Target, a TPR_REGION domain-containing protein from Ascarididae: MFLVLERKLTKAIREKNDRLTSDLYVELGEEYRRVGDIKRALDRYSNGVQFAEHIDAHENAAFAHRAIAEISVDPG

Starting design, a 78-residue minibinder: SIADLGKPDKEIGNVDVYFQGDRVILVGDQDDDKALDTMFALSKRINNYNVTEYKEDGNIVLAYENVADSVIDYIKSQ

The two are predicted to dock like this:
């Protein structure tokens, strides 16, 4: 479902829906991590952190920071 | 290709659905918000990552393999 998530993300960014944008970045990070695309997973999580911190969405920021740290210790 | 799939077995939320044994195929217009939301919701219910994804003629195609019978029955009931 990467194509669906990437399309939804593009639309959320265009519509300036920052909460949905943050949620979709985190979800894409999880999907890329699960299939072993660590580079894209890190990119998506990092964007998710930036949006989450901008809007004070502390749960998304904490989740994404933890996922980044886990990847950095055991990159696969 | 989408043309080779023929008539869909079902339509749910602007998404064409095809059943081929334990394979479930979803086709929706990439610019249709309802189709995108429906494909996302159905993908979460399928909850597997054995999927082939591609675009054709402005449509997104998701072909899920080895879908659980209970999930197939759920989708057929929608």

The site centered on the start of the target chain. Met1 and the helical residues Phe2, Leu3, Val4 and Leu5 formed a hydrophobic patch, followed by the basic Arg7, Lys8 and Lys11, with Glu27 and Arg34 alongside. The binder faced this surface with its first helix, two strands and nearby loops. All structures and binding changes described here were predicted by computation, and none was measured.

Step 1 applied K44A to the starting design, the first baseline. Lys44, in the binder's first helix, had formed a salt bridge with target Glu27. The modelled interaction got weaker. The variant could not be placed reliably, but losing that charge pair with nothing to replace it was a plausible cause.

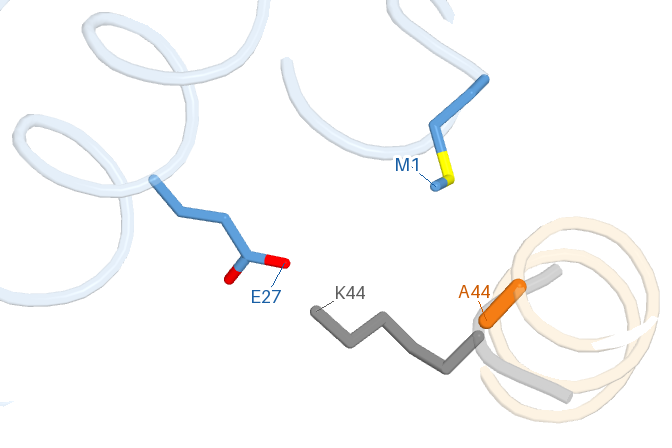
K44A is shown with the old side chain in gray, the new one in orange, and target Met1 and Glu27 in blue. In every panel, a dashed line is a polar contact in that particular model; the text follows the consensus of the predictions, so the two can differ.

Step 2 was S43D, in the same helix, where serine had rested against target Met1. The mutation was predicted to destabilize the complex. No dependable binding geometry emerged; a carboxylate may have been costly to shield from water beside the nonpolar methionine.

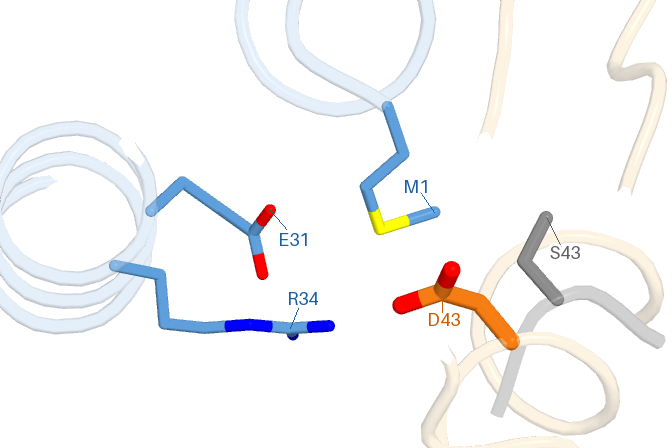
S43D is shown with target Met1, Glu31 and Arg34.

Step 3 made I60L in the fifth strand, where isoleucine had contacted target Leu3 and Val4. Predicted binding was essentially unchanged, and Ile60 stayed. Leucine touched the same residues, suggesting that either aliphatic shape could cover this patch.

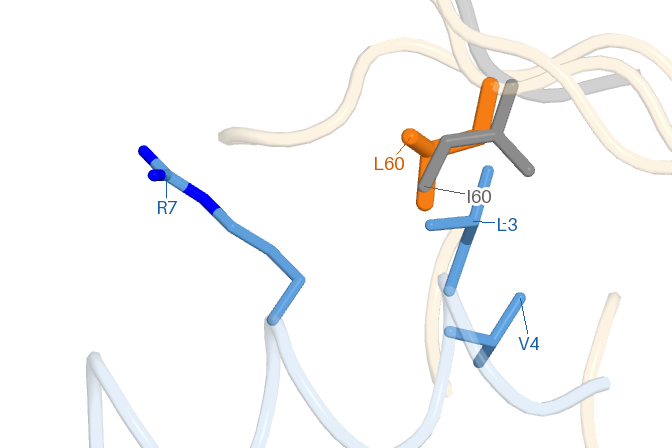
I60L is shown with target Leu3, Val4 and Arg7.

Step 4 tested E53D in the fourth strand. Glu53 had lain against target Met1, Phe2 and Leu3 and hydrogen-bonded to their backbone. The modelled interaction weakened, and the variant's position was uncertain. Backbone NH groups at the start of a helix lack partners within it, and glutamate probably capped them. Aspartate, one methylene shorter, may have fitted them less well.

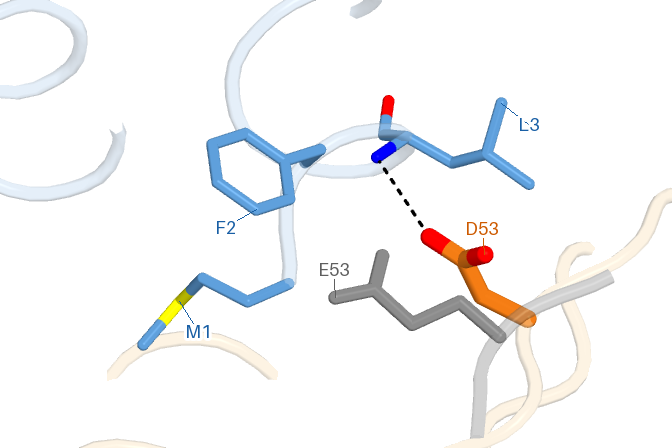
E53D is shown with target Met1, Phe2 and Leu3.

Step 5 introduced K55T further along that strand, where lysine had leaned on target Leu3. The modelled interaction got stronger, and this variant became the baseline. Threonine only grazed Leu3, while binder Leu36 gained contact with target Val4 and binder Lys44 came near the like-charged target Arg34. The contacts did not clearly explain the gain, though β-branched threonine may have suited the strand better.

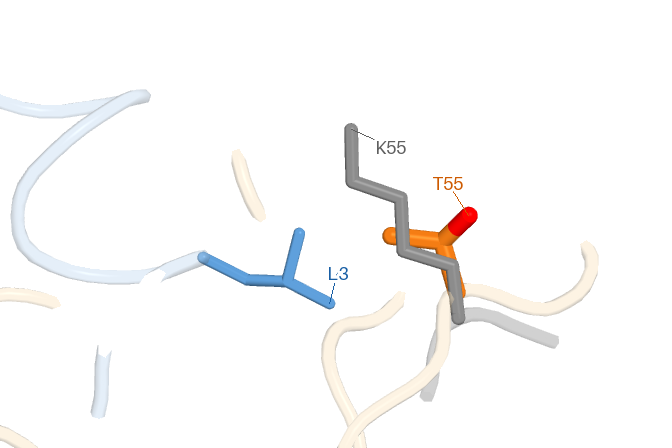
K55T is shown beside target Leu3.

Step 6 repeated E53D, now with Thr55 present and Glu53 still bonded to the backbone of target Met1 through Leu3. It was predicted to destabilize the complex severely. No trustworthy arrangement was found, but the result again suggested that the charge needed glutamate's reach.

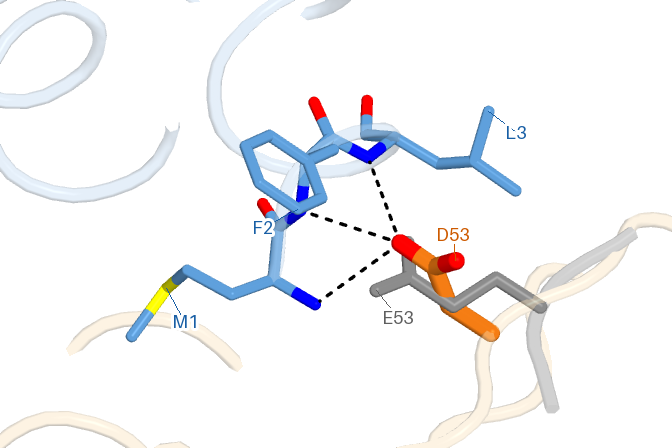
E53D is shown in the Thr55 design with target Met1, Phe2 and Leu3.

Step 7, E53K, reversed the charge of the same backbone-binding glutamate. The modelled interaction became much weaker, with no well-defined placement of the binder. Lysine's ammonium group cannot accept hydrogen bonds, and it was probably unwelcome at the partially positive start of a helix.

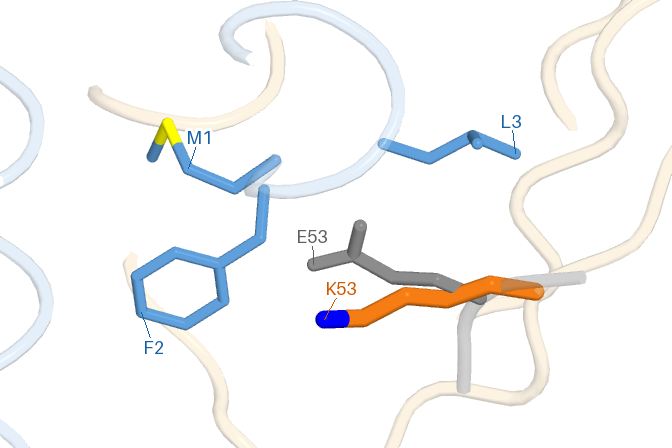
E53K is shown with target Met1, Phe2 and Leu3.

Step 8 made L36V in the first helix, where leucine had touched target Val4, Arg7, Lys8 and Lys11. Predicted stability stayed about level, so the baseline was kept. Valine reached only Arg7 and Lys8, and binder Asp31 lost a backbone hydrogen bond to Lys11. New packing by binder Asp33 on Lys11, and by binder Phe40 on Val4 and Lys8, may have compensated.

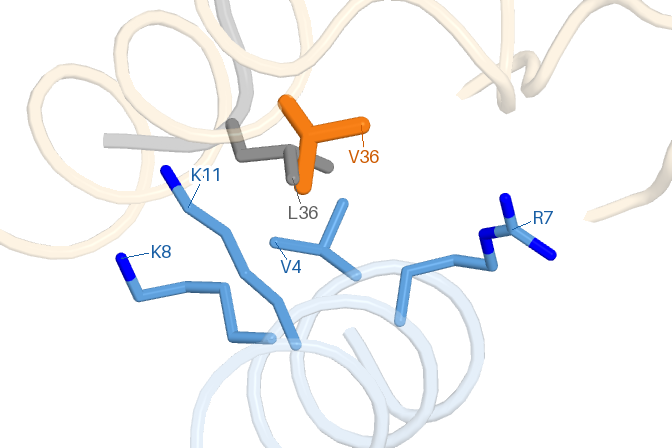
L36V is shown with target Val4, Arg7, Lys8 and Lys11.

Step 9 was E53N, putting a shorter, neutral amide in place of the glutamate that held the target's first three residues. A weaker modelled interaction resulted. Asparagine still touched all three and hydrogen-bonded to the backbone of Met1 and Phe2, but the bond to Leu3 was gone, and contacts around target Lys11 shifted. An incomplete, uncharged cap was the likely cost.

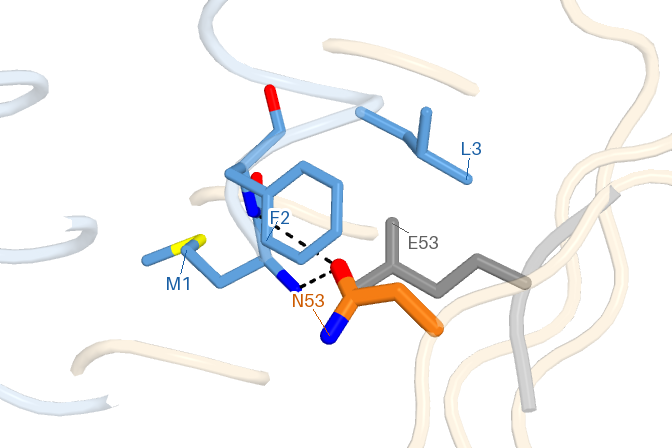
E53N is shown with target Met1, Phe2 and Leu3.

Step 10 tried L36K, replacing the leucine that lay among target Val4, Arg7, Lys8 and Lys11. The complex was predicted to be strongly destabilized, and its structure was too uncertain to read. A positive charge among three basic side chains probably brought repulsion, whereas leucine and valine could rest on their nonpolar stems.

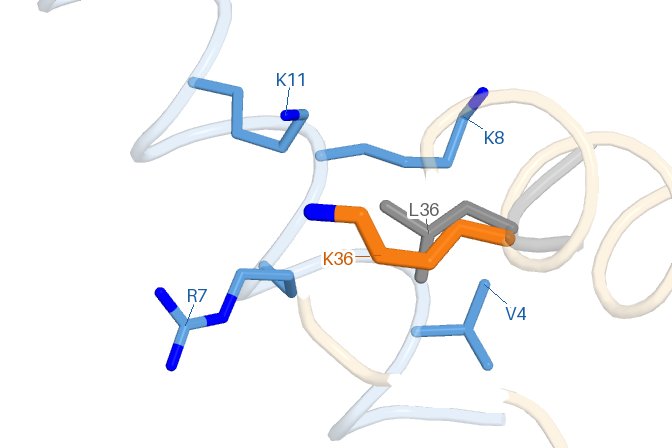
L36K is overlaid on the baseline's pose with target Val4, Arg7, Lys8 and Lys11.

In step 11, E53M replaced the glutamate on target Met1, Phe2 and Leu3 with a nonpolar side chain of similar length. The modelled interaction got far weaker. No credible pose was obtained, but methionine could offer little beyond packing, which pointed to the backbone hydrogen bonds as glutamate's main contribution.

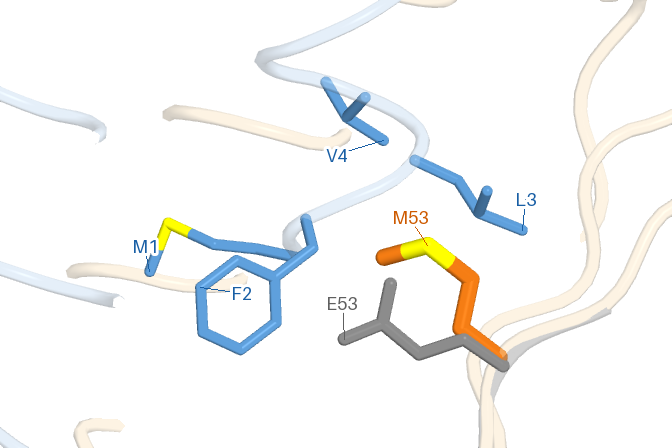
E53M is overlaid on the baseline's pose with target Met1, Phe2, Leu3 and Val4.

Step 12 made L62F in the fifth strand, where leucine had contacted target Met1. This was predicted to destabilize the complex. Phenylalanine reached Val4 as well as Met1, but binder Leu36 lost target Arg7, and binder Asp31 lost its backbone hydrogen bond to target Lys11. The bulkier ring may have nudged the binder away from the basic stretch, a cost apparently not repaid by separating binder Asp33 from the like-charged target Glu15.

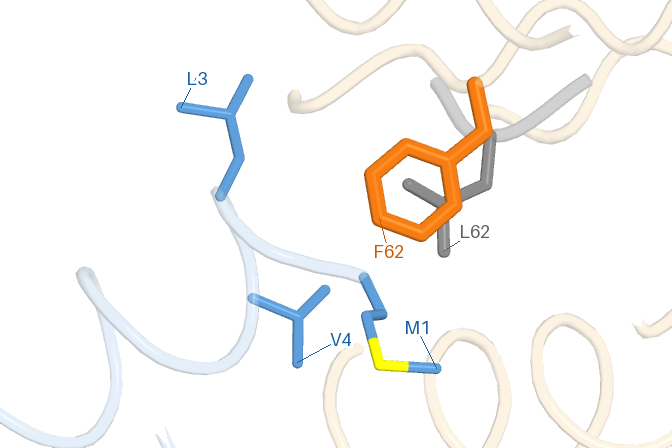
L62F is shown with target Met1, Leu3 and Val4.

Step 13 was Y49D, in a binder loop where tyrosine had both hydrogen-bonded to and lain against target Arg34. The modelled interaction held roughly steady, and the mutation was not kept. Aspartate formed a salt bridge with Arg34, and binder Lys44 was no longer near that arginine. The new charge pair seemed only to balance what tyrosine had provided.

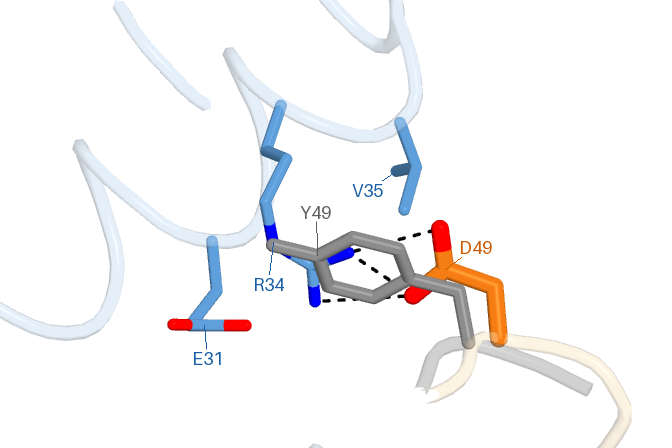
Y49D is shown with target Glu31, Arg34 and Val35.

Step 14 introduced G6D at a binder loop glycine with no persistent target contact. Predicted binding hardly moved, leaving the baseline in place. Aspartate found no lasting partner either, presumably because it lay too far from the interface.

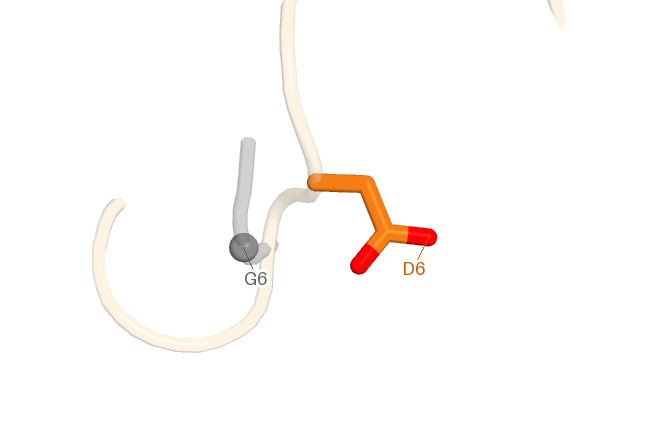
G6D is shown with no target residue near enough to draw.

Step 15 tested D37Q in the first helix, where aspartate had made a salt bridge with target Lys8. The modelled interaction got weaker. Glutamine still hydrogen-bonded to Lys8, so the loss probably reflected the missing attraction between opposite charges.

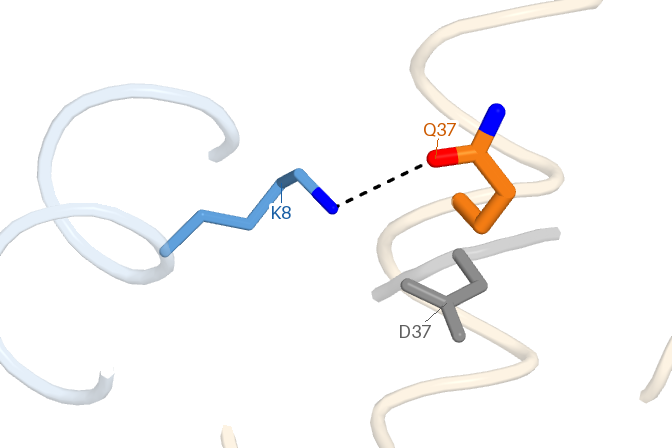
D37Q is shown beside target Lys8.

Step 16, Y49L, returned to the tyrosine that touched and hydrogen-bonded to target Arg34. The mutation was predicted to stabilize the complex and joined K55T in the baseline. Leucine kept the packing against Arg34, binder Asn47 gained a hydrogen bond to it, and binder Lys44 no longer sat close to its charge. The smaller side chain may have preserved nonpolar contact while letting a neighbor supply the polar bond.

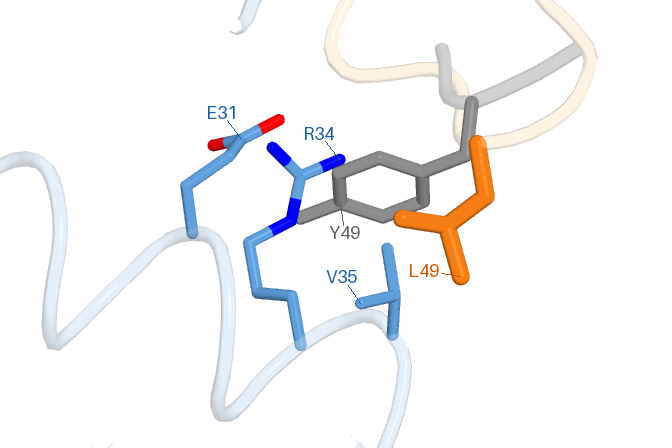
Y49L is shown with target Glu31, Arg34 and Val35.

Step 17 made F40H in the first helix, where phenylalanine had contacted target Met1, Leu5 and Glu27. The modelled interaction strengthened, and the mutation was kept. Histidine retained those contacts and added hydrogen bonds to target Lys8 and Glu27, although binder Lys44 lost its salt bridge to Glu27. A ring able to donate and accept hydrogen bonds probably suited this border between nonpolar and charged surface, and may have taken over as Glu27's partner.

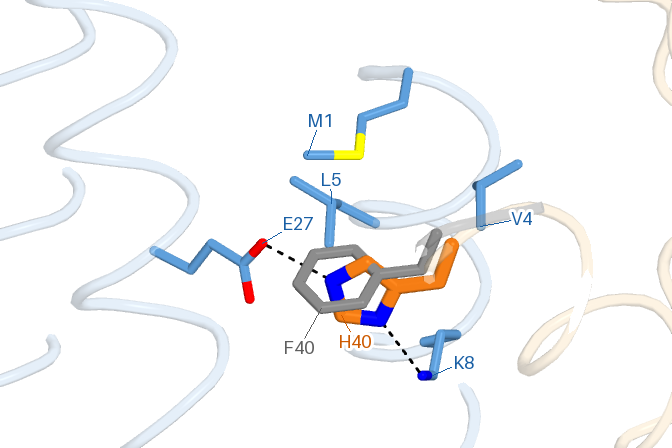
F40H is shown with target Met1, Val4, Leu5, Lys8 and Glu27.

The best design carried K55T, Y49L and F40H. Its modelled interaction was far stronger than the starting design's, and its interface was predicted with confidence.

Final sequence: SIADLGKPDKEIGNVDVYFQGDRVILVGDQDDDKALDTMHALSKRINNLNVTEYTEDGNIVLAYENVADSVIDYIKSQ

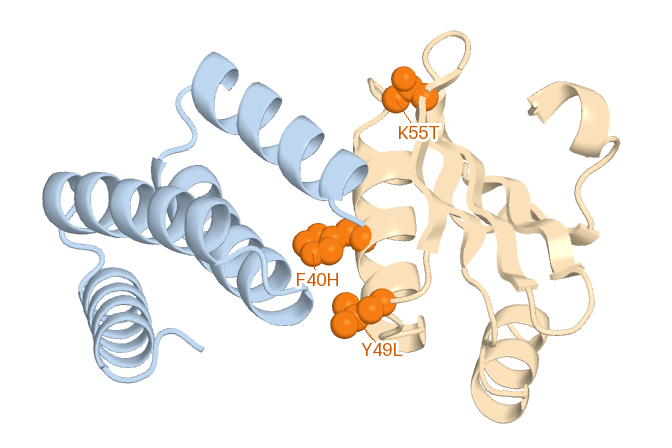
The final complex is shown with the target in pale blue, the binder in pale orange, and the side chains changed by F40H, Y49L and K55T as orange spheres.

Above all, the predictions favored glutamate at binder position 53, where its length and charge appeared to cap the backbone of target Met1, Phe2 and Leu3. Aspartate, asparagine, lysine and methionine all weakened the modelled interaction. Around this anchor, the binder's Met39, Ile60 and Leu62 covered the hydrophobic patch, with small, neutral Ser43 beside target Met1. Leucine served about as well at 60, and threonine was preferred to lysine at 55 despite making little contact.

Along the target's basic stretch, the favored design paired binder Asp31, Asp33 and Asp37 with Arg7, Lys11 and Lys8 respectively, though only Asp37 was tested. Position 36 among them accepted leucine or valine. At the polar edge, the predictions favored combining packing with hydrogen bonds: binder His40 between target Lys8 and Glu27, and binder Leu49 with Asn47 against target Arg34. They disfavored a positive charge at 36, a negative charge at 43, a neutral amide at 37, a bulky ring at 62, and trimming Lys44 while it was target Glu27's only polar partner on the binder.